Biochemist: Our target is the EthD protein from Bordetella ansorpii, and an 80-residue minibinder covers one face of it, where helices, strands and loops meet. Nothing here comes from the bench: the structures and the effects on binding are all a model's predictions. Here are the two chains we start from.

Target: MIKHISLINRHQNESVADFRAYWLNVHSQLVKGALPGLRKYVANFPVDVSDSEPLASGRHLSCDAIVELHFDSLDALKAAIRSPDWQSEKRKASSARLMELSLNQYMIAEEVSISLDA
Starting binder: SSREEEEREREKEALIEEIERMLKNGASKEEIFEVLKASMRQGNSISLQFEVVEELLRREPGYRELLEEIRDMLALLDLA

Predicted complex (target, then binder):
């Protein structure tokens, strides 16, 4: 299983609530319709923890979300990003509306599940 | 506006010419990609970056493979 993992940020002056709403209600529909071979699509939003929680200690990752897109192979990922629907101006405009693209970071990763069984 | 469109076209042509010089001087795909990302940090859209690469593909057929890789890198950056 191959996945594309990205760290994304909302635009300055946009609320977290508006960022999430646009993504989940609008942008995600365009992505689902534009990526052939997409197997799984995951949005990871930071969980706010108080200063009184041990989990609030230390430095944390600075981004507004981590996005995971799963494909069967590198060839499947390559075919998906080259598809006409992914290259459309409508989809590109939606991505630019969602996030500050100049701040995006990504990796292409192999997913390896580590069994919790004895 | 018409003024904003004229500025966009000037930025696009300047970027095309800069990258053309970089290609002819043997710049790597990573060096060119950093220039495209810097253009976005200055406020230019990702659509402008794709337009620049498409125009370079038309102007510089000898660099097709490299430019197609850069186009893929833009598409991966935009993938979310």
């Amino acid at each position: 299983m191959i996945k594309h993992i990205s760290l994304i940020n909302r635009h300055q002056n946009e609320s977290v609530a508006d960022f999430r709403a646009y993504w989940l209600n609008v942008h995600s529909q365009l992505v689902k319709g534009a990526l052939p071979g997409l197997r799984k699509y995951v949005a990871n939003f930071p969980v706010d923890v108080s200063d009184s929680e041990p989990l609030a200690s230390g430095r944390h990752l600075s981004c507004d979300a981590i996005v995971e897109l799963h494909f069967d192979s590198l060839d499947a990922l390559k075919a998906a990003i080259r598809s006409p629907d992914w290259q459309s101006e409508k989809r590109k405009a939606s991505s630019a509306r969602l996030m500050e693209l100049s701040l995006n970071q990504y990796m292409i990763a192999e997913e390896v599940s580590i069994s919790l069984d004895a | 506006s018409s003024r904003e469109e004229e500025e966009r076209e000037r930025e696009k042509e300047a970027l095309i010419e800069e990258i053309e010089r970089m290609l002819k001087n043997g710049a790597s795909k990573e060096e060119i990609f950093e220039v495209l990302k810097a253009s976005m940090r200055q406020g230019n859209s990702i659509s402008l970056q794709f337009e620049v690469v498409e125009e370079l593909l038309r102007r510089e057929p000898g660099y097709r493979e490299l430019l197609e890789e850069i186009r893929d890198m833009l598409a991966l950056l935009d993938l979310a």

Biochemist: What does that surface look like?

Structural biologist: It is greasy in the middle and charged at the rim. The target's Leu77, Ile81, Tyr106 and Ile108 form a nonpolar patch, with Leu69 and Trp86 close by. Around it sit charged residues such as Arg82, Arg91 and Lys92. The binder's helix 4 and the short tail after it supply most of the contacts, while helices 2 and 3 reach the target's Lys92, Leu101 and Ser102.

Biochemist: Take helix 2 first. What does the replacement Met40Arg do?

Structural biologist: Predicted binding is essentially unchanged, so the starting design remains the incumbent. Met40 makes only slight contact with the target's Leu101 and Ser102; Arg40 rests against Leu101. A long, flexible side chain is probably easy to accommodate at this edge, but it adds nothing decisive.

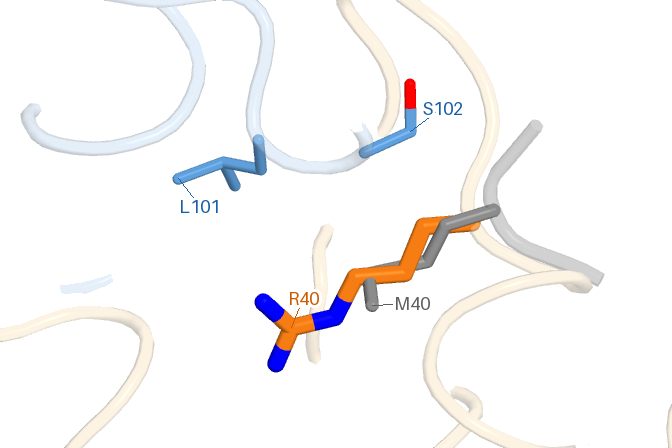
Close-up of Met40Arg, with the old side chain in gray, the new one in orange and the target's Leu101 and Ser102 in blue. The close-ups each come from a single predicted structure, whose polar contacts are dashed; the discussion ignores those that don't recur across predictions.

Biochemist: Next is Glu69Arg, on helix 4, which reverses a charge.

Structural biologist: By the score it is level with the incumbent, which stays. Neither Glu69 nor Arg69 holds a steady contact with the target, so the swapped charge probably has no close partner to act on.

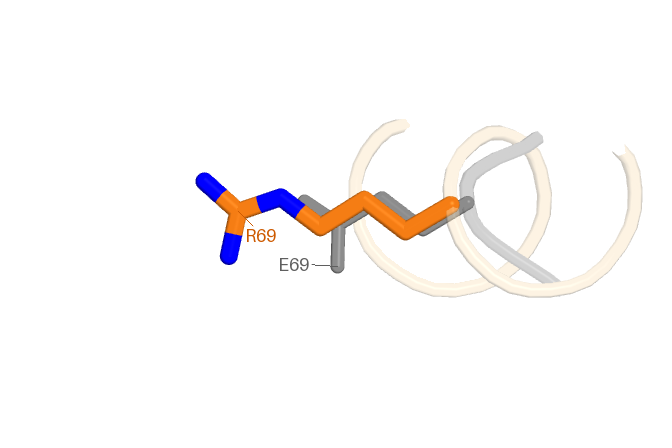
Close-up of Glu69Arg, where no target residue is close enough to be drawn.

Biochemist: Now Leu76Phe, further along helix 4. Does an aromatic ring suit that spot?

Structural biologist: Predicted affinity holds steady, and the incumbent is kept. Leu76 sits over the target's His4, Leu77, Ile81, Tyr106 and Ile108. Phe76 keeps most of that, trading His4 for Lys78, and its backbone still hydrogen-bonds to His4. Both side chains are nonpolar, which likely explains why the patch accepts either.

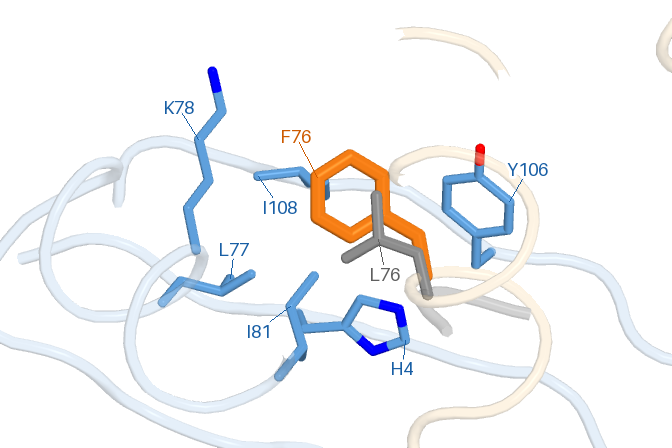
Close-up of Leu76Phe with the target's His4, Leu77, Lys78, Ile81, Tyr106 and Ile108.

Biochemist: On helix 3, Phe50Tyr adds a hydroxyl to a ring.

Structural biologist: This one outperforms the incumbent in silico, so Tyr50 is carried forward. Both rings pack against the target's Lys92, and two contacts elsewhere on the binder disappear, so the contact list doesn't account for the gain. One plausible reason is that tyrosine's polar hydroxyl is more at ease beside a charged lysine.

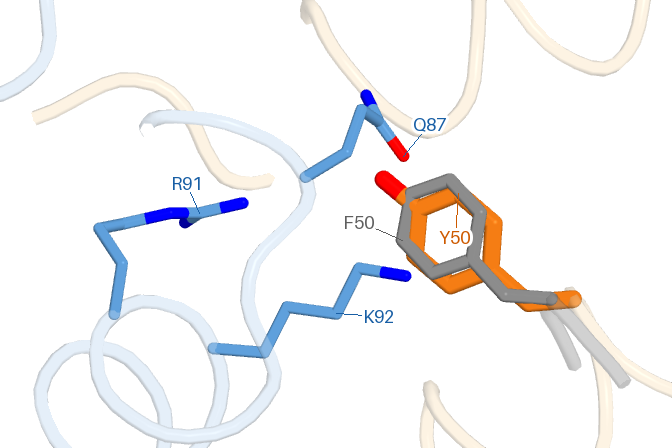
Close-up of Phe50Tyr with the target's Gln87, Arg91 and Lys92.

Biochemist: With Tyr50 in place, the next round pairs Ala75Trp with Leu77Ile, both on helix 4.

Structural biologist: The pair underperforms in silico, and the incumbent stands. Ala75 touches only the target's Ile81, whereas Trp75 also spreads over Arg82, Trp86 and Gln87. Ile77 keeps the contacts of the binder's Leu77 with Asn104 and Tyr106. Perhaps the bulky indole strains a close fit, but the two replacements came together, so neither can be blamed alone.

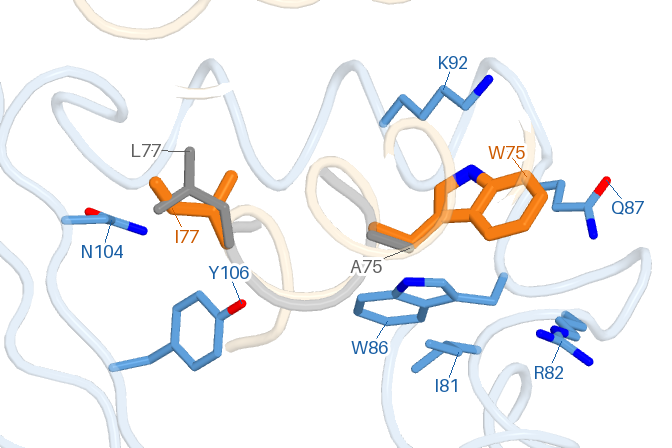
Close-up of Ala75Trp and Leu77Ile with the target's Ile81, Arg82, Trp86, Gln87, Lys92, Asn104 and Tyr106.

Biochemist: Back to position 76, this time with a charge: Leu76Glu.

Structural biologist: The modelled interface deteriorates badly, and Leu76 stays. Glu76 gains a hydrogen bond to the target's Tyr106 but gives up packing on His4, Leu77, Ile81 and Ile108. Burying a negative charge against a nonpolar patch is likely costly, and one hydrogen bond doesn't appear to repay it.

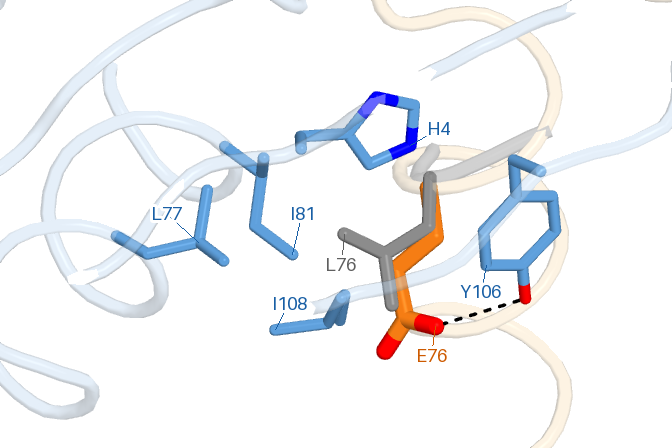
Close-up of Leu76Glu with the target's His4, Leu77, Ile81, Tyr106 and Ile108.

Biochemist: Another pair: Ala75Val on helix 4 and Ala80Met in the tail.

Structural biologist: Predicted binding is far weaker, so both alanines remain. Val75 still packs on the target's Ile81. Met80 reaches many more target residues, including Ile8, Trp23, His27 and Leu98, but the binder's Leu76 loses its packing on His4 and Leu77. Added bulk may be pushing the helix off its best seat, though the round can't say which replacement does it.

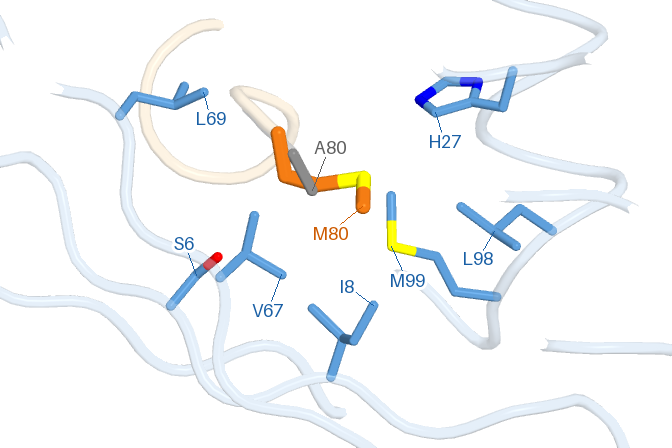
Close-up of Ala80Met with the target's Ser6, Ile8, His27, Val67, Leu69, Leu98 and Met99.

Biochemist: Met40 again, now made polar with Met40Gln.

Structural biologist: There is no real difference by the score, and the incumbent continues. Gln40 still packs on the target's Ser102, and its side chain adds a hydrogen bond to the backbone of Leu101. At such a lightly used position, that extra bond probably does little more than replace lost contact with water.

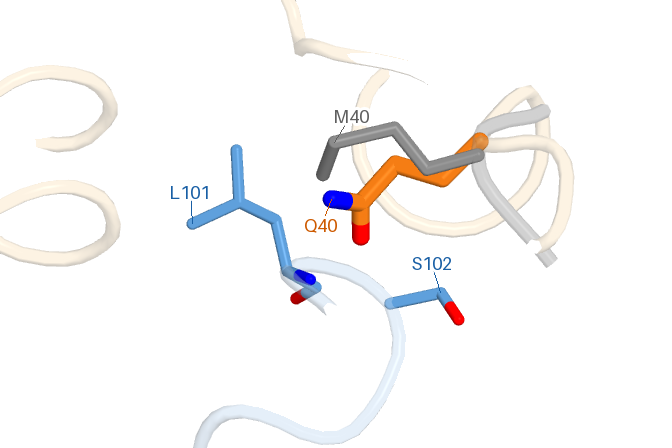
Close-up of Met40Gln with the target's Leu101 and Ser102.

Biochemist: Met73Phe, on helix 4, is next.

Structural biologist: It is superior by the score, and Phe73 joins Tyr50 in the incumbent. Direct contact doesn't explain it, since Met73 and Phe73 both just graze the target's Tyr106. The changes are nearby: the backbones of Ala75 and Asp78 now hydrogen-bond to the target's Trp86 and Ser95. The ring may favor a slightly better helix placement, but that is a guess.

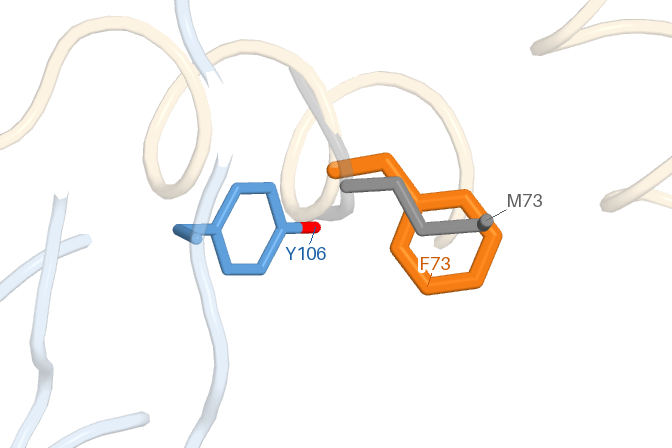
Close-up of Met73Phe with the target's Tyr106.

Biochemist: What about Leu77Gln, which makes the binder's residue 77 polar?

Structural biologist: Predicted affinity decreases sharply, so Leu77 is retained. Leucine packs on the target's Asn104 and Tyr106. Gln77 loses that packing, although its side chain hydrogen-bonds to the backbone of Leu101 and Asn104. Those bonds presumably don't make up for the lost nonpolar contact.

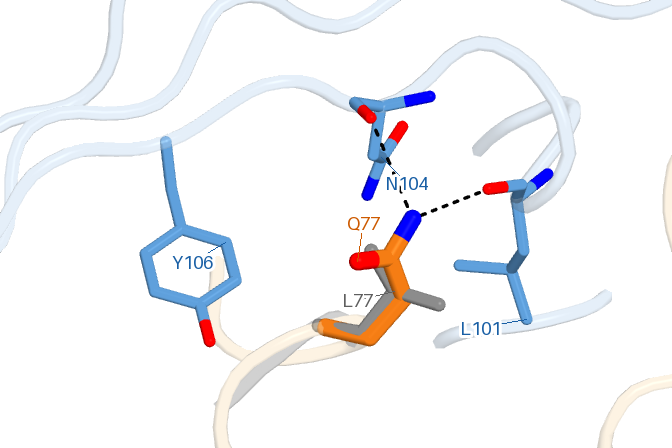
Close-up of Leu77Gln with the target's Leu101, Asn104 and Tyr106.

Biochemist: Arg71Trp puts a large aromatic on helix 4.

Structural biologist: Predicted binding is weaker, and Arg71 stays. Arg71 scarcely meets the target's Gln87, while Trp71 packs on both Arg82 and Gln87. Yet the backbone hydrogen bonds from Ala75 to Trp86 and from Asp78 to Ser95 vanish. The new contact seems to come at its neighbors' expense.

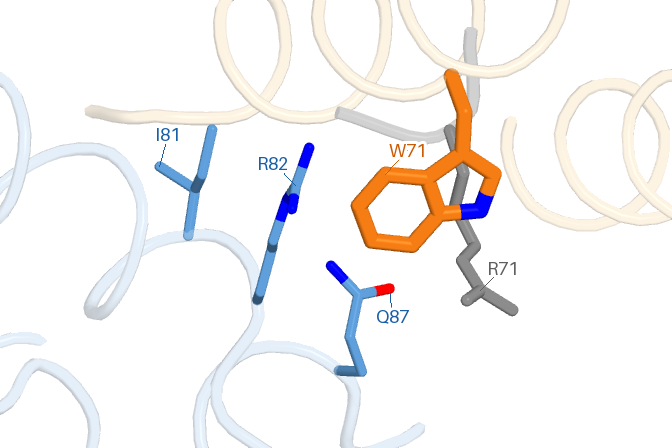
Close-up of Arg71Trp with the target's Ile81, Arg82 and Gln87.

Biochemist: Now Met40Leu together with Ala80Gly.

Structural biologist: The double replacement is inferior by the score, leaving the incumbent in place. Leu40 packs on the target's Ser102 just as Met40 does. Gly80 keeps its backbone hydrogen bond to Tyr41 but loses the packing on Val67 and Met99, as expected for a residue with no side chain. That makes glycine the likelier culprit, though this round alone can't settle it.

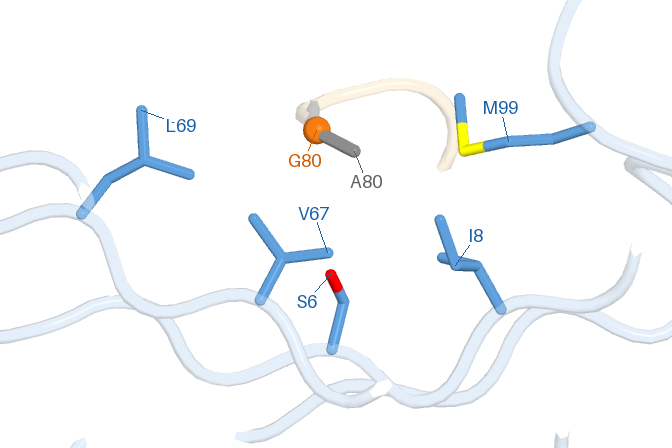
Close-up of Ala80Gly with the target's Ser6, Ile8, Val67, Leu69 and Met99.

Biochemist: Glu54Lys on helix 3 comes with Phe73Met, which restores the original residue at 73.

Structural biologist: The pair scores below the incumbent, so Glu54 and Phe73 are kept. Position 54 has no steady target contact with either residue, and position 73 still only brushes Tyr106. The backbone hydrogen bonds from Ala75 and Asp78 are lost again. That fits the earlier gain from Phe73, but Glu54Lys could also contribute.

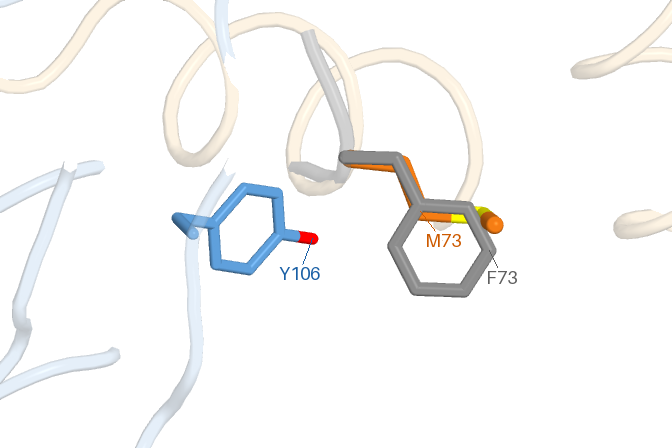
Close-up of Phe73Met with the target's Tyr106.

Biochemist: Here is Met40Leu by itself.

Structural biologist: It comes out on a par with the incumbent, which does not change. Leu40 and Met40 both pack on the target's Ser102, and one nonpolar side chain probably serves as well as the other. It also strengthens the case that Ala80Gly caused the loss when the two were combined.

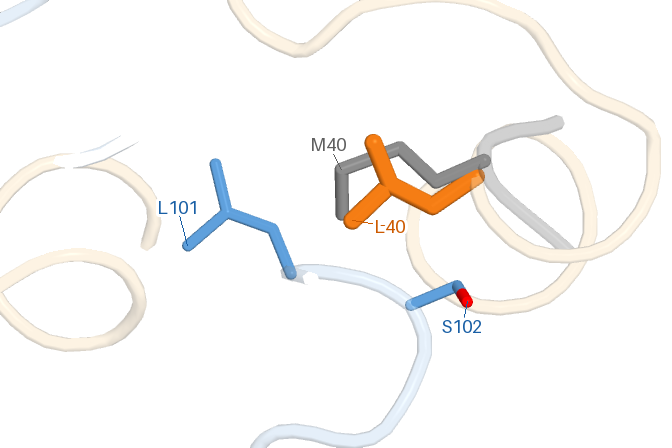
Close-up of Met40Leu with the target's Leu101 and Ser102.

Biochemist: Next, Phe73Lys and Asp78Glu together.

Structural biologist: The modelled interface improves, and Lys73 and Glu78 both enter the incumbent. Lys73 has as little contact with Tyr106 as Phe73 had. Glu78 keeps the salt bridge with the target's Arg91 and now packs on it too, while giving up Asp78's contacts with Ser95. Glutamate's extra length may suit Arg91, but the credit is shared until the two are separated.

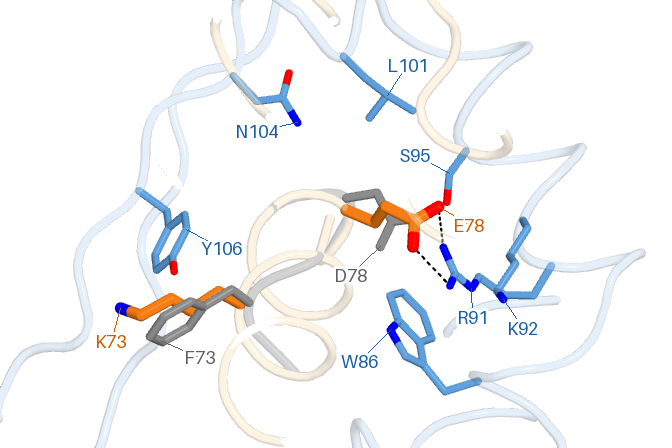
Close-up of Asp78Glu and Phe73Lys with the target's Trp86, Arg91, Lys92, Ser95, Leu101, Asn104 and Tyr106.

Biochemist: Does Leu77Gln fare any differently in this new background?

Structural biologist: It still underperforms in silico, and Leu77 holds its place. Once more Gln77 exchanges packing on Asn104 and Tyr106 for side-chain hydrogen bonds to the target's backbone. The same loss in two backgrounds suggests that this spot prefers a nonpolar side chain to glutamine.

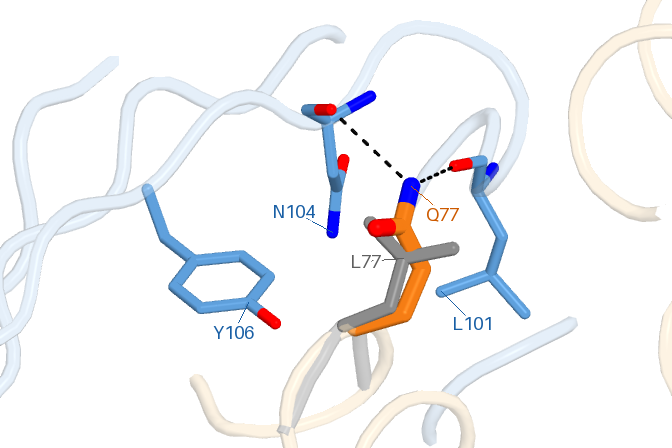
Close-up of Leu77Gln in the newer background, with the target's Leu101, Asn104 and Tyr106.

Biochemist: Glu78Asp shortens the acid again and leaves Lys73 alone.

Structural biologist: Predicted binding is much weaker, so Glu78 stays. Asp78 still forms the salt bridge with Arg91 but no longer packs on it, and contacts from Met40, Leu79 and Ala80 drop out. Charge is the same in both, so side-chain length is the likely difference. This isolates Glu78 as valuable beside Lys73; it doesn't show that Lys73 helps.

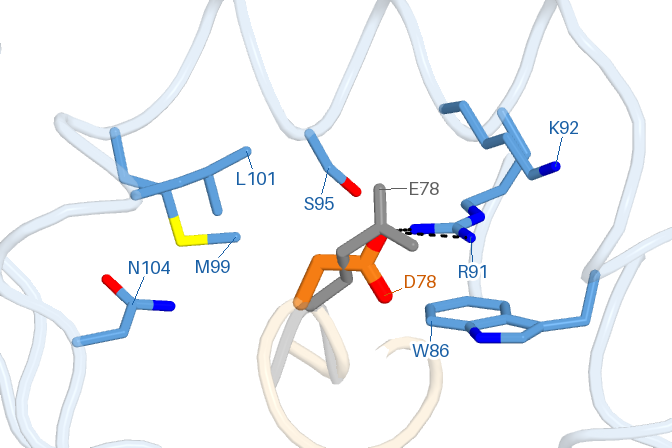
Close-up of Glu78Asp with the target's Trp86, Arg91, Lys92, Ser95, Met99, Leu101 and Asn104.

Biochemist: And Arg71Trp, retried against this incumbent?

Structural biologist: Predicted affinity decreases again, and Arg71 remains. Trp71 packs on the target's Gln87, but Met40 loses Leu101 and Ala75 loses its backbone hydrogen bond to Trp86. As before, the bulky ring probably disturbs more than it adds.

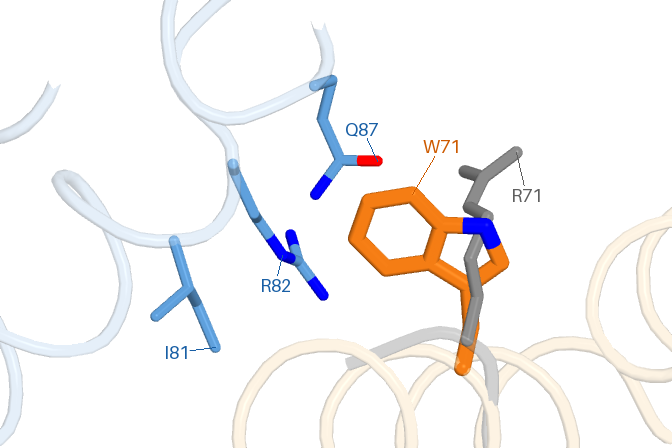
Close-up of Arg71Trp in the newer background, with the target's Ile81, Arg82 and Gln87.

Biochemist: So which design finishes on top?

Structural biologist: The incumbent carrying Phe50Tyr, Met73Lys and Asp78Glu. It is predicted to bind far better than the starting design.

Final binder: SSREEEEREREKEALIEEIERMLKNGASKEEIFEVLKASMRQGNSISLQYEVVEELLRREPGYRELLEEIRDKLALLELA

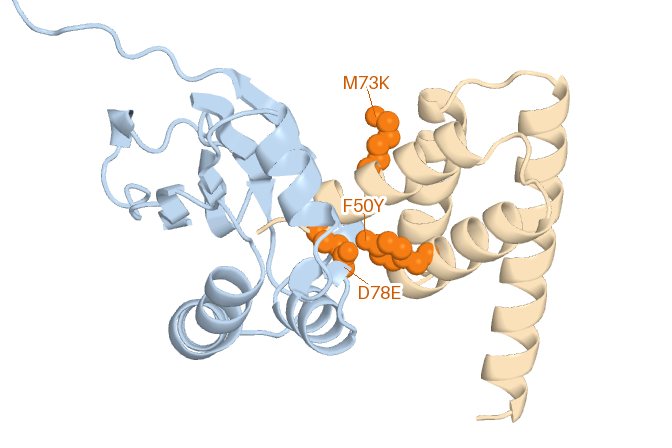
The whole final complex, with the target in pale blue, the binder in pale orange and the side chains that differ from the start as orange spheres.

Biochemist: What does this target want from a binder, then?

Structural biologist: The predictions favor a nonpolar core on helix 4. Position 76 needs leucine or phenylalanine against the target's Leu77, Ile81, Tyr106 and Ile108, and a buried glutamate there is to be avoided. Position 77 wants leucine over Asn104 and Tyr106, not glutamine. At 78, a glutamate that both pairs with and packs on Arg91 is favored over the shorter aspartate.

Biochemist: And around that core?

Structural biologist: Tyrosine is preferred to phenylalanine at 50, beside Lys92. Small alanines look right at 75 and 80: glycine at 80 probably gives up useful packing, and the larger residues tried at both sites came out worse, though only in combinations. Tryptophan at 71 is best avoided. Position 40 is forgiving, and position 73 touches little; phenylalanine beats methionine there, while lysine's own effect is unresolved. The broader lesson is that more contacts don't guarantee stronger predicted binding, because a new one can cost the contacts around it.